# Side-chain substitutions in a minibinder for the *Pelobates cultripes* glucagon receptor

The target was the glucagon receptor of *Pelobates cultripes*.

Target sequence: MPHPLLLRLLWVLVMQWQISSAQLSDQVLESWKKYDNECKLNMSLVPPPTDLVCNRTFDKFACWPDTLPNTTVNMSCPWYLPWYKKVQHGFVYKICGPDGHWQPKVNGQLNRDARECERDINDQNPQVFRLSIFSMFYCIEEIRL

Starting minibinder: DEFPEFSLKNFIEKFEKQIKEIFEELIEIMRRRDDGDDDDTEEEIIKAILKLAILQYDFQKNFKKALMSNFD

Structure prediction before any mutation:
């Protein structure tokens, strides 16, 4: 008798995971599009530079301002990241070369350093709740034996 | 400008497919139990639940990698 109930509970959990994963993908995309639009708006409001600079750009990850040559610029981690709360004080870095061009990828590394924005998300993970559900299923199976 | 949606969507769809496959396995185990093939169904259920737990853990770890790879 307990197996039909366990199967129903597992089915509900699985359906909730599928719904949540689809909603998360849509939410990230929507937030990313908002960030892109804000970046484009902000860039359109700033006058053209008079000096040699690395030109303002959206590099798909972050919004970069006009930057003086031979400079490492930093920007806050983008707020569209699902784990933003853990990295909101972190920075992403980009190097403007002496010739006024953003430095290209070197030795397979991107020209931007986003390591502070990629902190371990395990602290944000509700894994404890799901492990509790998993432990409950194990206890039920053990009792039946 | 390419959106991160395409790569992330494919990652999500793969995860959902894997969940569906495990759930279909659980339904078949329960059908075999109802037919009287009962000897190992409890072990098979435990193994399938472990597959779900591992898959969920891997999804959360790999989601970050999948999202960040769209920016390379």
């Amino acid at each position: 008798m307990p197996h039909p109930l366990l199967l129903r509970l597992l089915w509900v959990l699985v359906m909730q995971w599928q719904i949540s994963s689809a909603q998360l993908s849509d939410q990230v995309l929507e937030s990313w599009k908002k960030y892109d639009n804000e970046c484009k708006l902000n860039m359109s409001l700033v006058p053209p530079p008079t000096d040699l600079v690395c030109n303002r750009t959206f590099d798909k990850f972050a919004c970069w301002p006009d930057t003086l040559p031979n400079t490492t610029v930093n920007m806050s981690c983008p707020w569209y990241l699902p784990w933003y709360k853990k990295v909101q004080h972190g920075f992403v870095y980009k190097i403007c070369g002496p010739d006024g061009h953003w430095q290209p990828k070197v030795n397979g590394q991107l020209n931007r350093d986003a390591r502070e924005c990629e902190r371990d998300i395990n602290d944000q993970n509700p894994q404890v709740f799901r492990l509790s559900i998993f432990s409950m299923f194990y206890c039920i199976e053990e009792i039946r034996l | 400008d390419e959106f991160p949606e395409f790569s992330l969507k494919n990652f999500i769809e793969k995860f959902e497919k894997q969940i569906k496959e495990i759930f279909e396995e659980l339904i078949e185990i329960m059908r075999r139990r109802d037919d009287g093939d009962d000897d190992d169904t409890e072990e098979e259920i435990i193994k399938a639940i472990l597959k779900l737990a591992i898959l969920q853990y891997d999804f959360q770890k790999n989601f970050k990698k999948a999202l960040m790879s769209n920016f390379d």

All structures and binding outcomes below come from prediction, and none was measured.

## F59I

The predicted effect of F59I was negative. In the starting design, F59 in the binder's second helix rested against target S21, whereas the variant could not be placed reliably on the receptor. Isoleucine is shorter and β-branched, and may not have covered the surface reached by the flat ring.

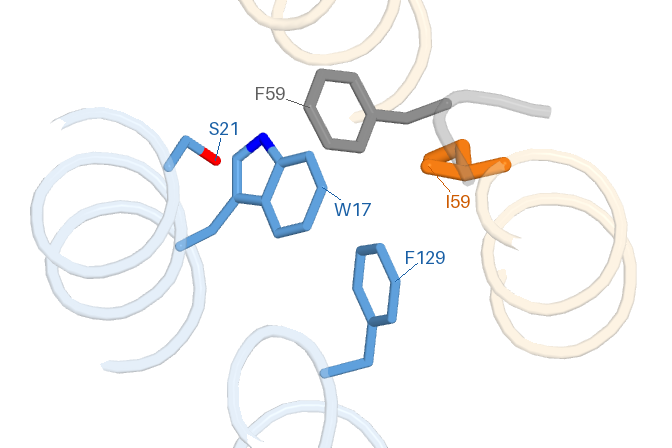
F59I near target W17, S21 and F129, with the old side chain in gray, the new one in orange and target residues in blue. In every panel, a dashed line is a polar contact in that particular model; a bond that most other predictions lack is treated as absent in the text.

## R33H/I46W

R33H/I46W was computed to be unfavorable. Binder R33, in the first helix, had touched target H3, while I46, in the second, had no consistent partner on the receptor. The variant's binding mode was uncertain, and the loss could not be apportioned between the shorter histidine and the much bulkier tryptophan.

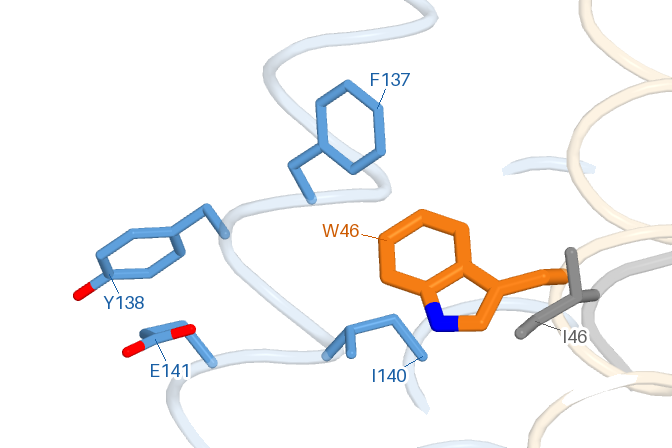
I46W beside target F137, Y138, I140 and E141.

## I46D

I46D also had a negative predicted effect and yielded no dependable complex. Since binder I46 had no regular receptor contact to lose, the interface did not explain this. The isoleucine may have supported the binder's own fold, a role that neither a charged aspartate nor a large tryptophan would readily fill.

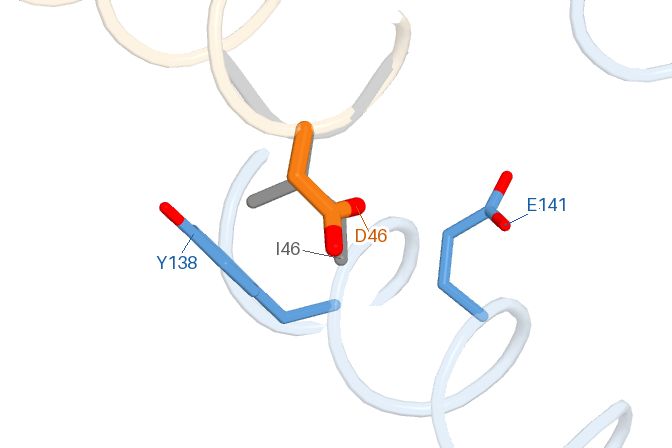
I46D near target Y138 and E141, with the variant superimposed on the earlier design's pose.

## I19Q

I19Q was computed to be neutral. In the binder's first helix, I19 had lain against target V14 and W17, and glutamine retained only W17. Its methylene groups may have supplied enough nonpolar surface beside the indole. The starting sequence remained the working design.

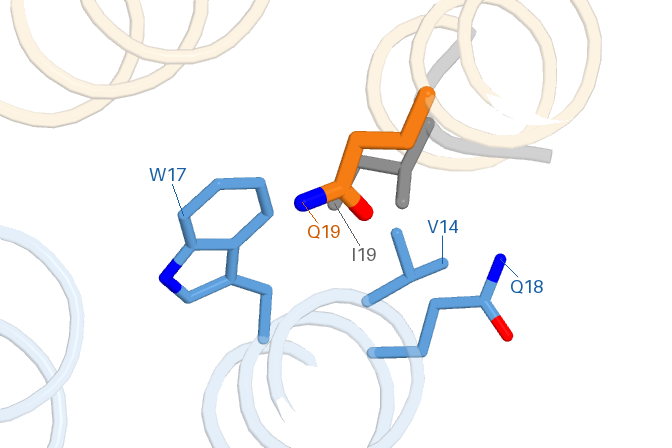
I19Q with target V14, W17 and Q18.

## I49T

For I49T, the predicted effect was negative. Binder I49, in the second helix, had only grazed target L10, and the variant's position on the receptor was unresolved. Threonine preserves β-branching but is smaller and polar, which suggested that nonpolar bulk mattered more here than the faint contact implied.

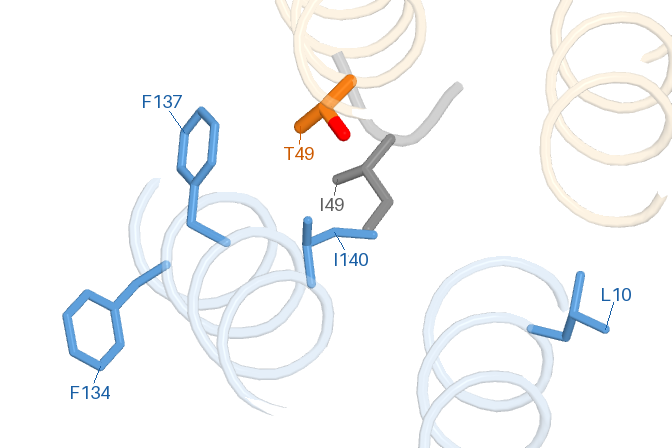
I49T among target L10, F134, F137 and I140.

## E42N

E42N left predicted binding about the same and was not retained. Binder E42, in the second helix, had made only marginal contact with target R144, so removing its charge may have cost little. The variant's placement was unreliable, however, leaving this apparent tolerance in doubt.

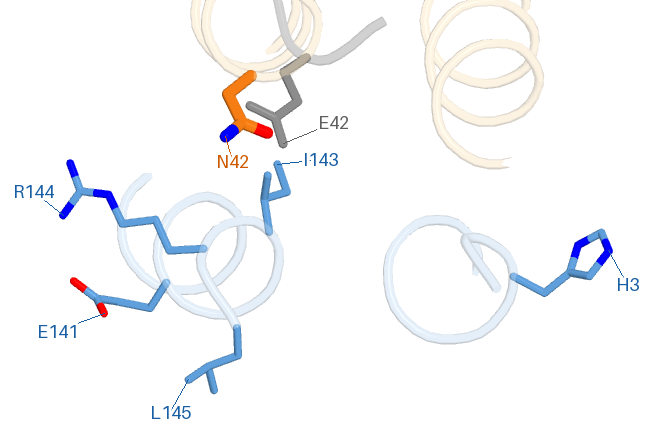
E42N near target H3, E141, I143, R144 and L145.

## M68Y

M68Y was computed to be unfavorable. Near the end of the binder's second helix, M68 had nestled against target F61, W83 and E118; with tyrosine, no convincing arrangement emerged. A flexible methionine can mold itself around aromatic neighbors, and a rigid phenol ring probably fitted that space less well.

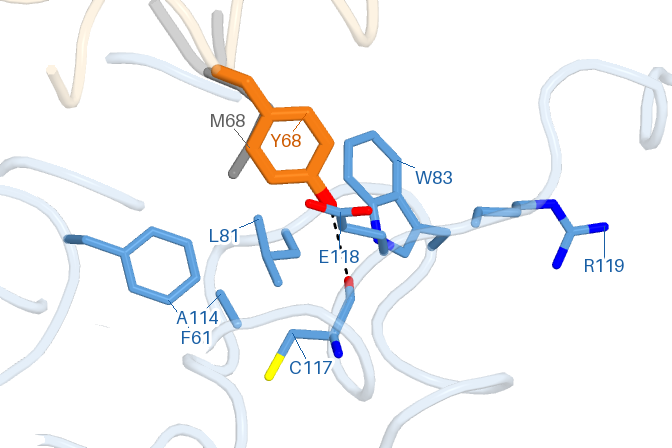
M68Y and its target surroundings, including F61, W83 and E118.

## Q60P

The predicted effect of Q60P was strongly positive, and the variant became the working design. Binder Q60 had brushed target I121, while the proline had no persistent receptor contact. The gains lay elsewhere, as binder I19 reached target Q18, L55 reached W17 and F63 reached V28.

Proline restricts the backbone and lacks an amide hydrogen, so it often disrupts helices. Here it may have bent the second helix in a way that seated other side chains better, although the contacts did not establish this.

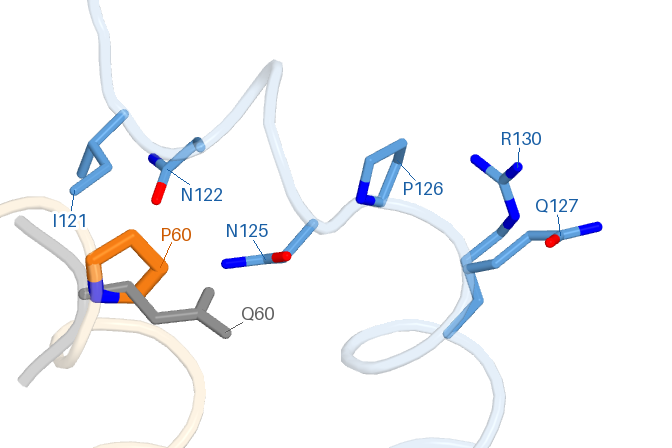
Q60P near target I121, N122, N125, P126, Q127 and R130.

## L50I

On the Q60P background, L50I made no appreciable predicted difference and was set aside. The slight contact of binder L50 with target I140 disappeared, as did those of binder F3 with target K33 and binder L55 with target W17. Exchanging nonpolar isomers at this peripheral second-helix position appeared to matter little.

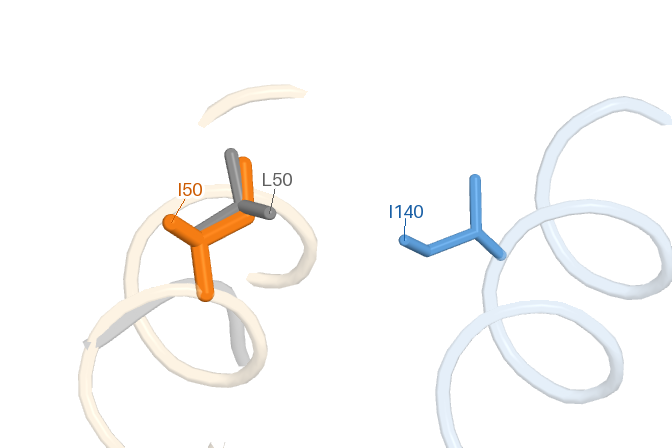
L50I beside target I140.

## M30L

The predicted effect of M30L was neutral, so methionine stayed. At this first-helix position, both side chains met target P2 and L7, consistent with a need for nonpolar bulk rather than sulfur. Binder F6 lost target L29 and W32, and binder N70 lost a backbone hydrogen bond to target K60, without evident cost.

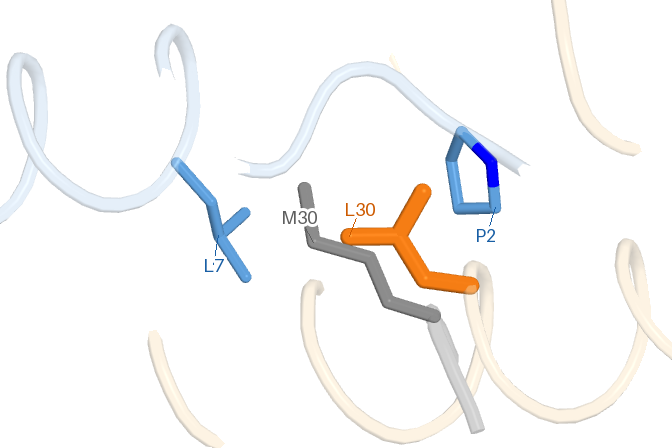
M30L with target P2 and L7.

## F15Y/L52A

F15Y/L52A was computed to be unfavorable. Binder F15, in the first helix, had contacted target W17 and S21, but tyrosine kept only W17. In the second helix, alanine gave up the contact of L52 with target M136. Binder L55 and Q56 also parted from target W17, and N70 lost its backbone hydrogen bond to target K60. The added hydroxyl, the missing leucine bulk or both could have loosened the fit.

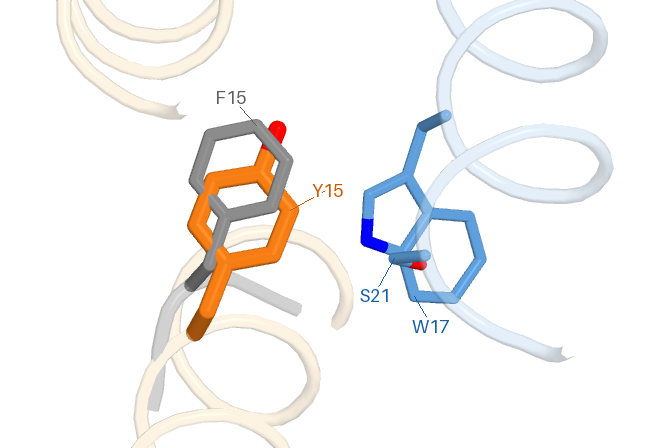
F15Y with target W17 and S21.

## R33L/Q56E

R33L/Q56E was computed to be highly favorable, and both substitutions joined Q60P in the working design. Binder R33 had by then lain against target M1 and P2, whereas leucine met H3. Binder Q56 had contacted target W17 and S132, hydrogen bonding to the latter. Glutamate kept both neighbors, added F129 and bonded instead to the backbone of I133.

Binder F15 also gained target F129, and I49 gained I133 and F137, while F6 lost L29 and W32, and I19 lost W17. A carboxylate is a good acceptor for a backbone amide and may have secured the receptor's C-terminal segment against the binder. Neither substitution was tested alone, however, so the credit belonged to the pair.

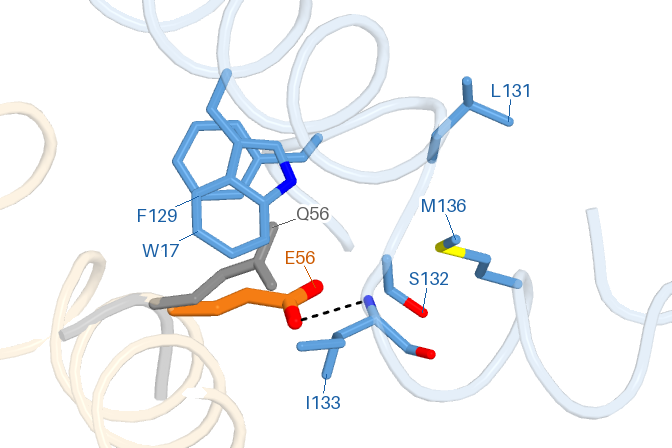
Q56E with target W17, F129, L131, S132, I133 and M136.

## L52Y/E56Q

L52Y/E56Q had a strongly negative predicted effect. Binder L52 had occupied a nonpolar site formed by target V14, W17 and I133. Tyrosine instead touched L13 and S132 and hydrogen bonded to the L13 backbone. Glutamine at binder position 56 retained target W17 and met V128, but lost F129, S132 and the bond to I133.

The binder shifted on the receptor. Its F15, F23 and M30 lost target F129, W11 and H3, respectively, while D34, I49 and A53 gained M1, M136 and F129. The new contacts apparently did not compensate, and this variant could not show which substitution was responsible.

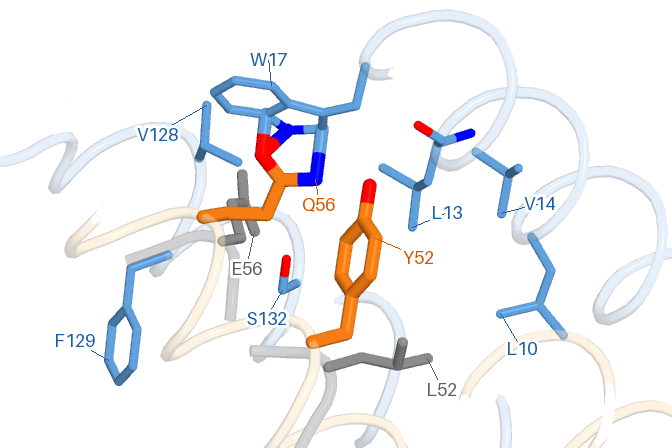
L52Y and E56Q among target residues including L13, V14, W17, V128 and S132.

## I12A

The predicted effect of I12A was negative. Binder I12, in the first helix, had spanned target S21 and S25, which alanine no longer reached consistently. Binder F6 gained target L29 and W32, and L8 gained S25, but P4 lost W32, F15 lost F129 and F63 lost S25. Small serines probably leave room on the receptor helix that a larger binder side chain must fill.

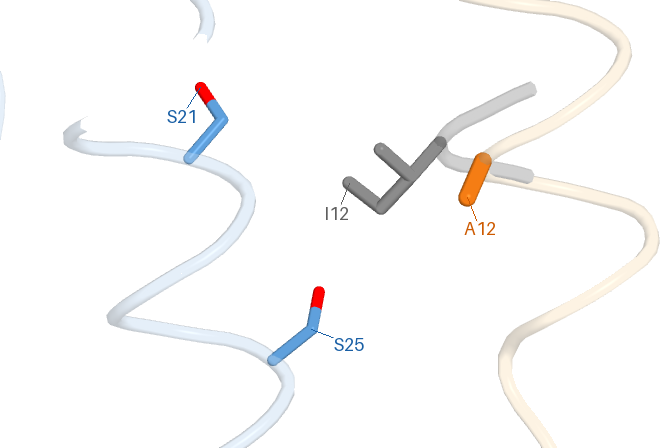
I12A opposite target S21 and S25.

## F23E

F23E was computed to be highly unfavorable. From the binder's first helix, F23 had covered target L7, L10, W11 and V14, and without it the complex was poorly defined. This hydrophobic patch offers no countercharge, so glutamate would likely pay a desolvation penalty while also forfeiting the ring's close fit.

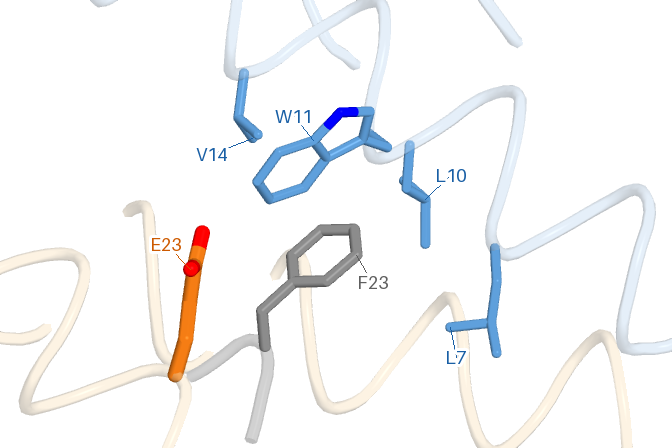
F23E against target L7, L10, W11 and V14, with the variant overlaid on the earlier design's pose.

## L52Y

On its own, L52Y had a strongly negative predicted effect. The fit of binder L52 among target V14, W17 and I133 gave way to an uncertain binding mode, even with E56 present. Tyrosine was therefore sufficient for a large loss, and the role of E56Q in the earlier pair remained open. Together with the unfavorable variant containing L52A, this suggested a site suited to a medium-sized aliphatic side chain.

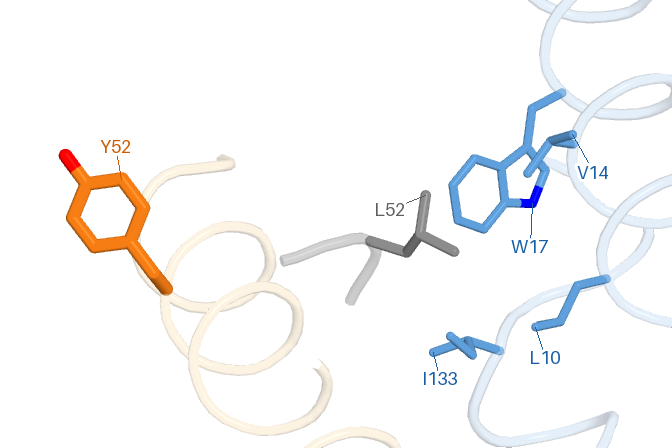
L52Y near target L10, V14, W17 and I133, with the variant placed on the earlier design's pose.

## I27T/M30I

I27T/M30I was computed to be neutral and was not carried forward. In the binder's first helix, neither residue at position 27 engaged the receptor consistently, and I30 preserved the contacts of M30 with target H3 and L7. Binder F3 gained target F58 and F6 gained L29 and W32, while P4 lost W32. As with M30L, position 30 seemed to accept another nonpolar residue of similar size.

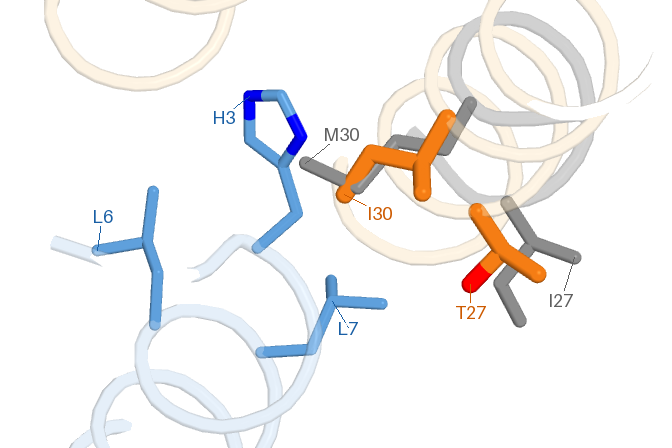
I27T and M30I near target H3, L6 and L7.

## F15H/F23E

For F15H/F23E, the predicted effect was strongly negative. Binder F15 had sat among target W17, S21 and F129, and F23 over L7, L10, W11 and V14; the variant had no trustworthy placement. Histidine is more polar than phenylalanine, but F23E alone had already caused a large loss, so nothing firm could be learned about F15H.

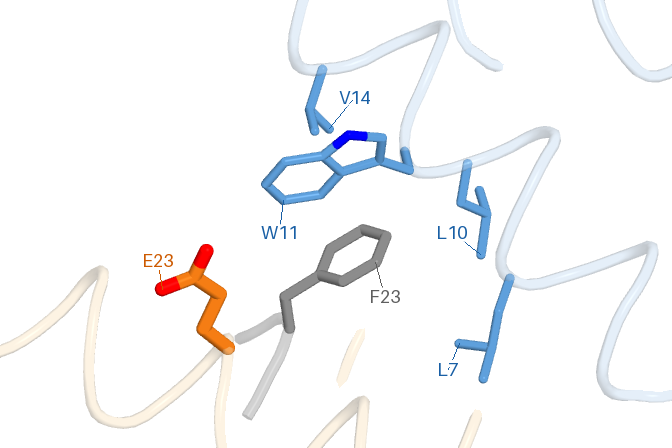
F23E beside target L7, L10, W11 and V14, with the double variant superimposed on the earlier design's pose.

## K64M

K64M was computed to be highly unfavorable. In the binder's second helix, K64 had lain along target W83 and E118 and hydrogen bonded to the E118 backbone. Methionine kept both neighbors and added F61 and C117, but the bond was lost and the binder adopted a different pose. Methionine mimics lysine's nonpolar stem without its charged amino group, which probably helped to orient the binder.

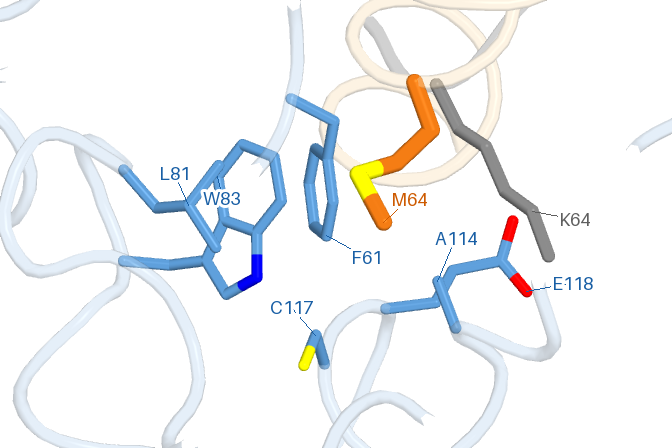
K64M near target F61, W83, C117 and E118, with the previous binder overlaid on the new pose.

## The R33L/Q56E/Q60P design

The best design overall carried R33L/Q56E/Q60P. Its interface was modelled with confidence, and its predicted binding was far better than that of the starting design.

Final sequence: DEFPEFSLKNFIEKFEKQIKEIFEELIEIMRRLDDGDDDDTEEEIIKAILKLAILEYDFPKNFKKALMSNFD

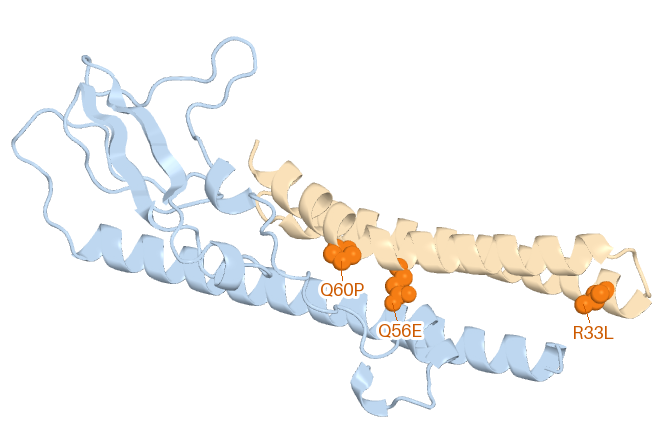
The whole final complex, with the target in pale blue, the binder in pale orange and side chains that differ from the start as orange spheres.

## What the predictions favor for this target

Along the receptor's N-terminal helix, the predictions favored well-fitted nonpolar side chains. Binder F23 covered target L7, L10, W11 and V14, and L52 filled the site among V14, W17 and I133. Binder I12 and F59 supplied bulk near target S21, and I49 met L10, I133 and F137. Binder F15 bridged target W17 and F129, although it was only ever changed alongside another residue.

At the receptor's aromatic loops, the models favored a flexible M68 against target F61 and W83, and a K64 able to hydrogen bond to the E118 backbone. Binder F63, L67 and F71 extended the interface over target V28, P82 and W32 but were not varied. The predicted gains came from proline at binder position 60, which touched target V128 in the final model, and from L33 together with E56, whose hydrogen bond reached the target I133 backbone.

Binder position 30 accepted leucine or isoleucine, and positions 19, 27 and 50 tolerated the substitutions tried, in each case without a predicted gain. The predictions argued most strongly against a negative charge at binder position 23, a bulky aromatic at 52 and loss of the amino group at 64. They also disfavored smaller side chains at 12, 49 and 59, tyrosine at 68 and aspartate at 46, where even a residue lacking regular receptor contacts appeared to matter.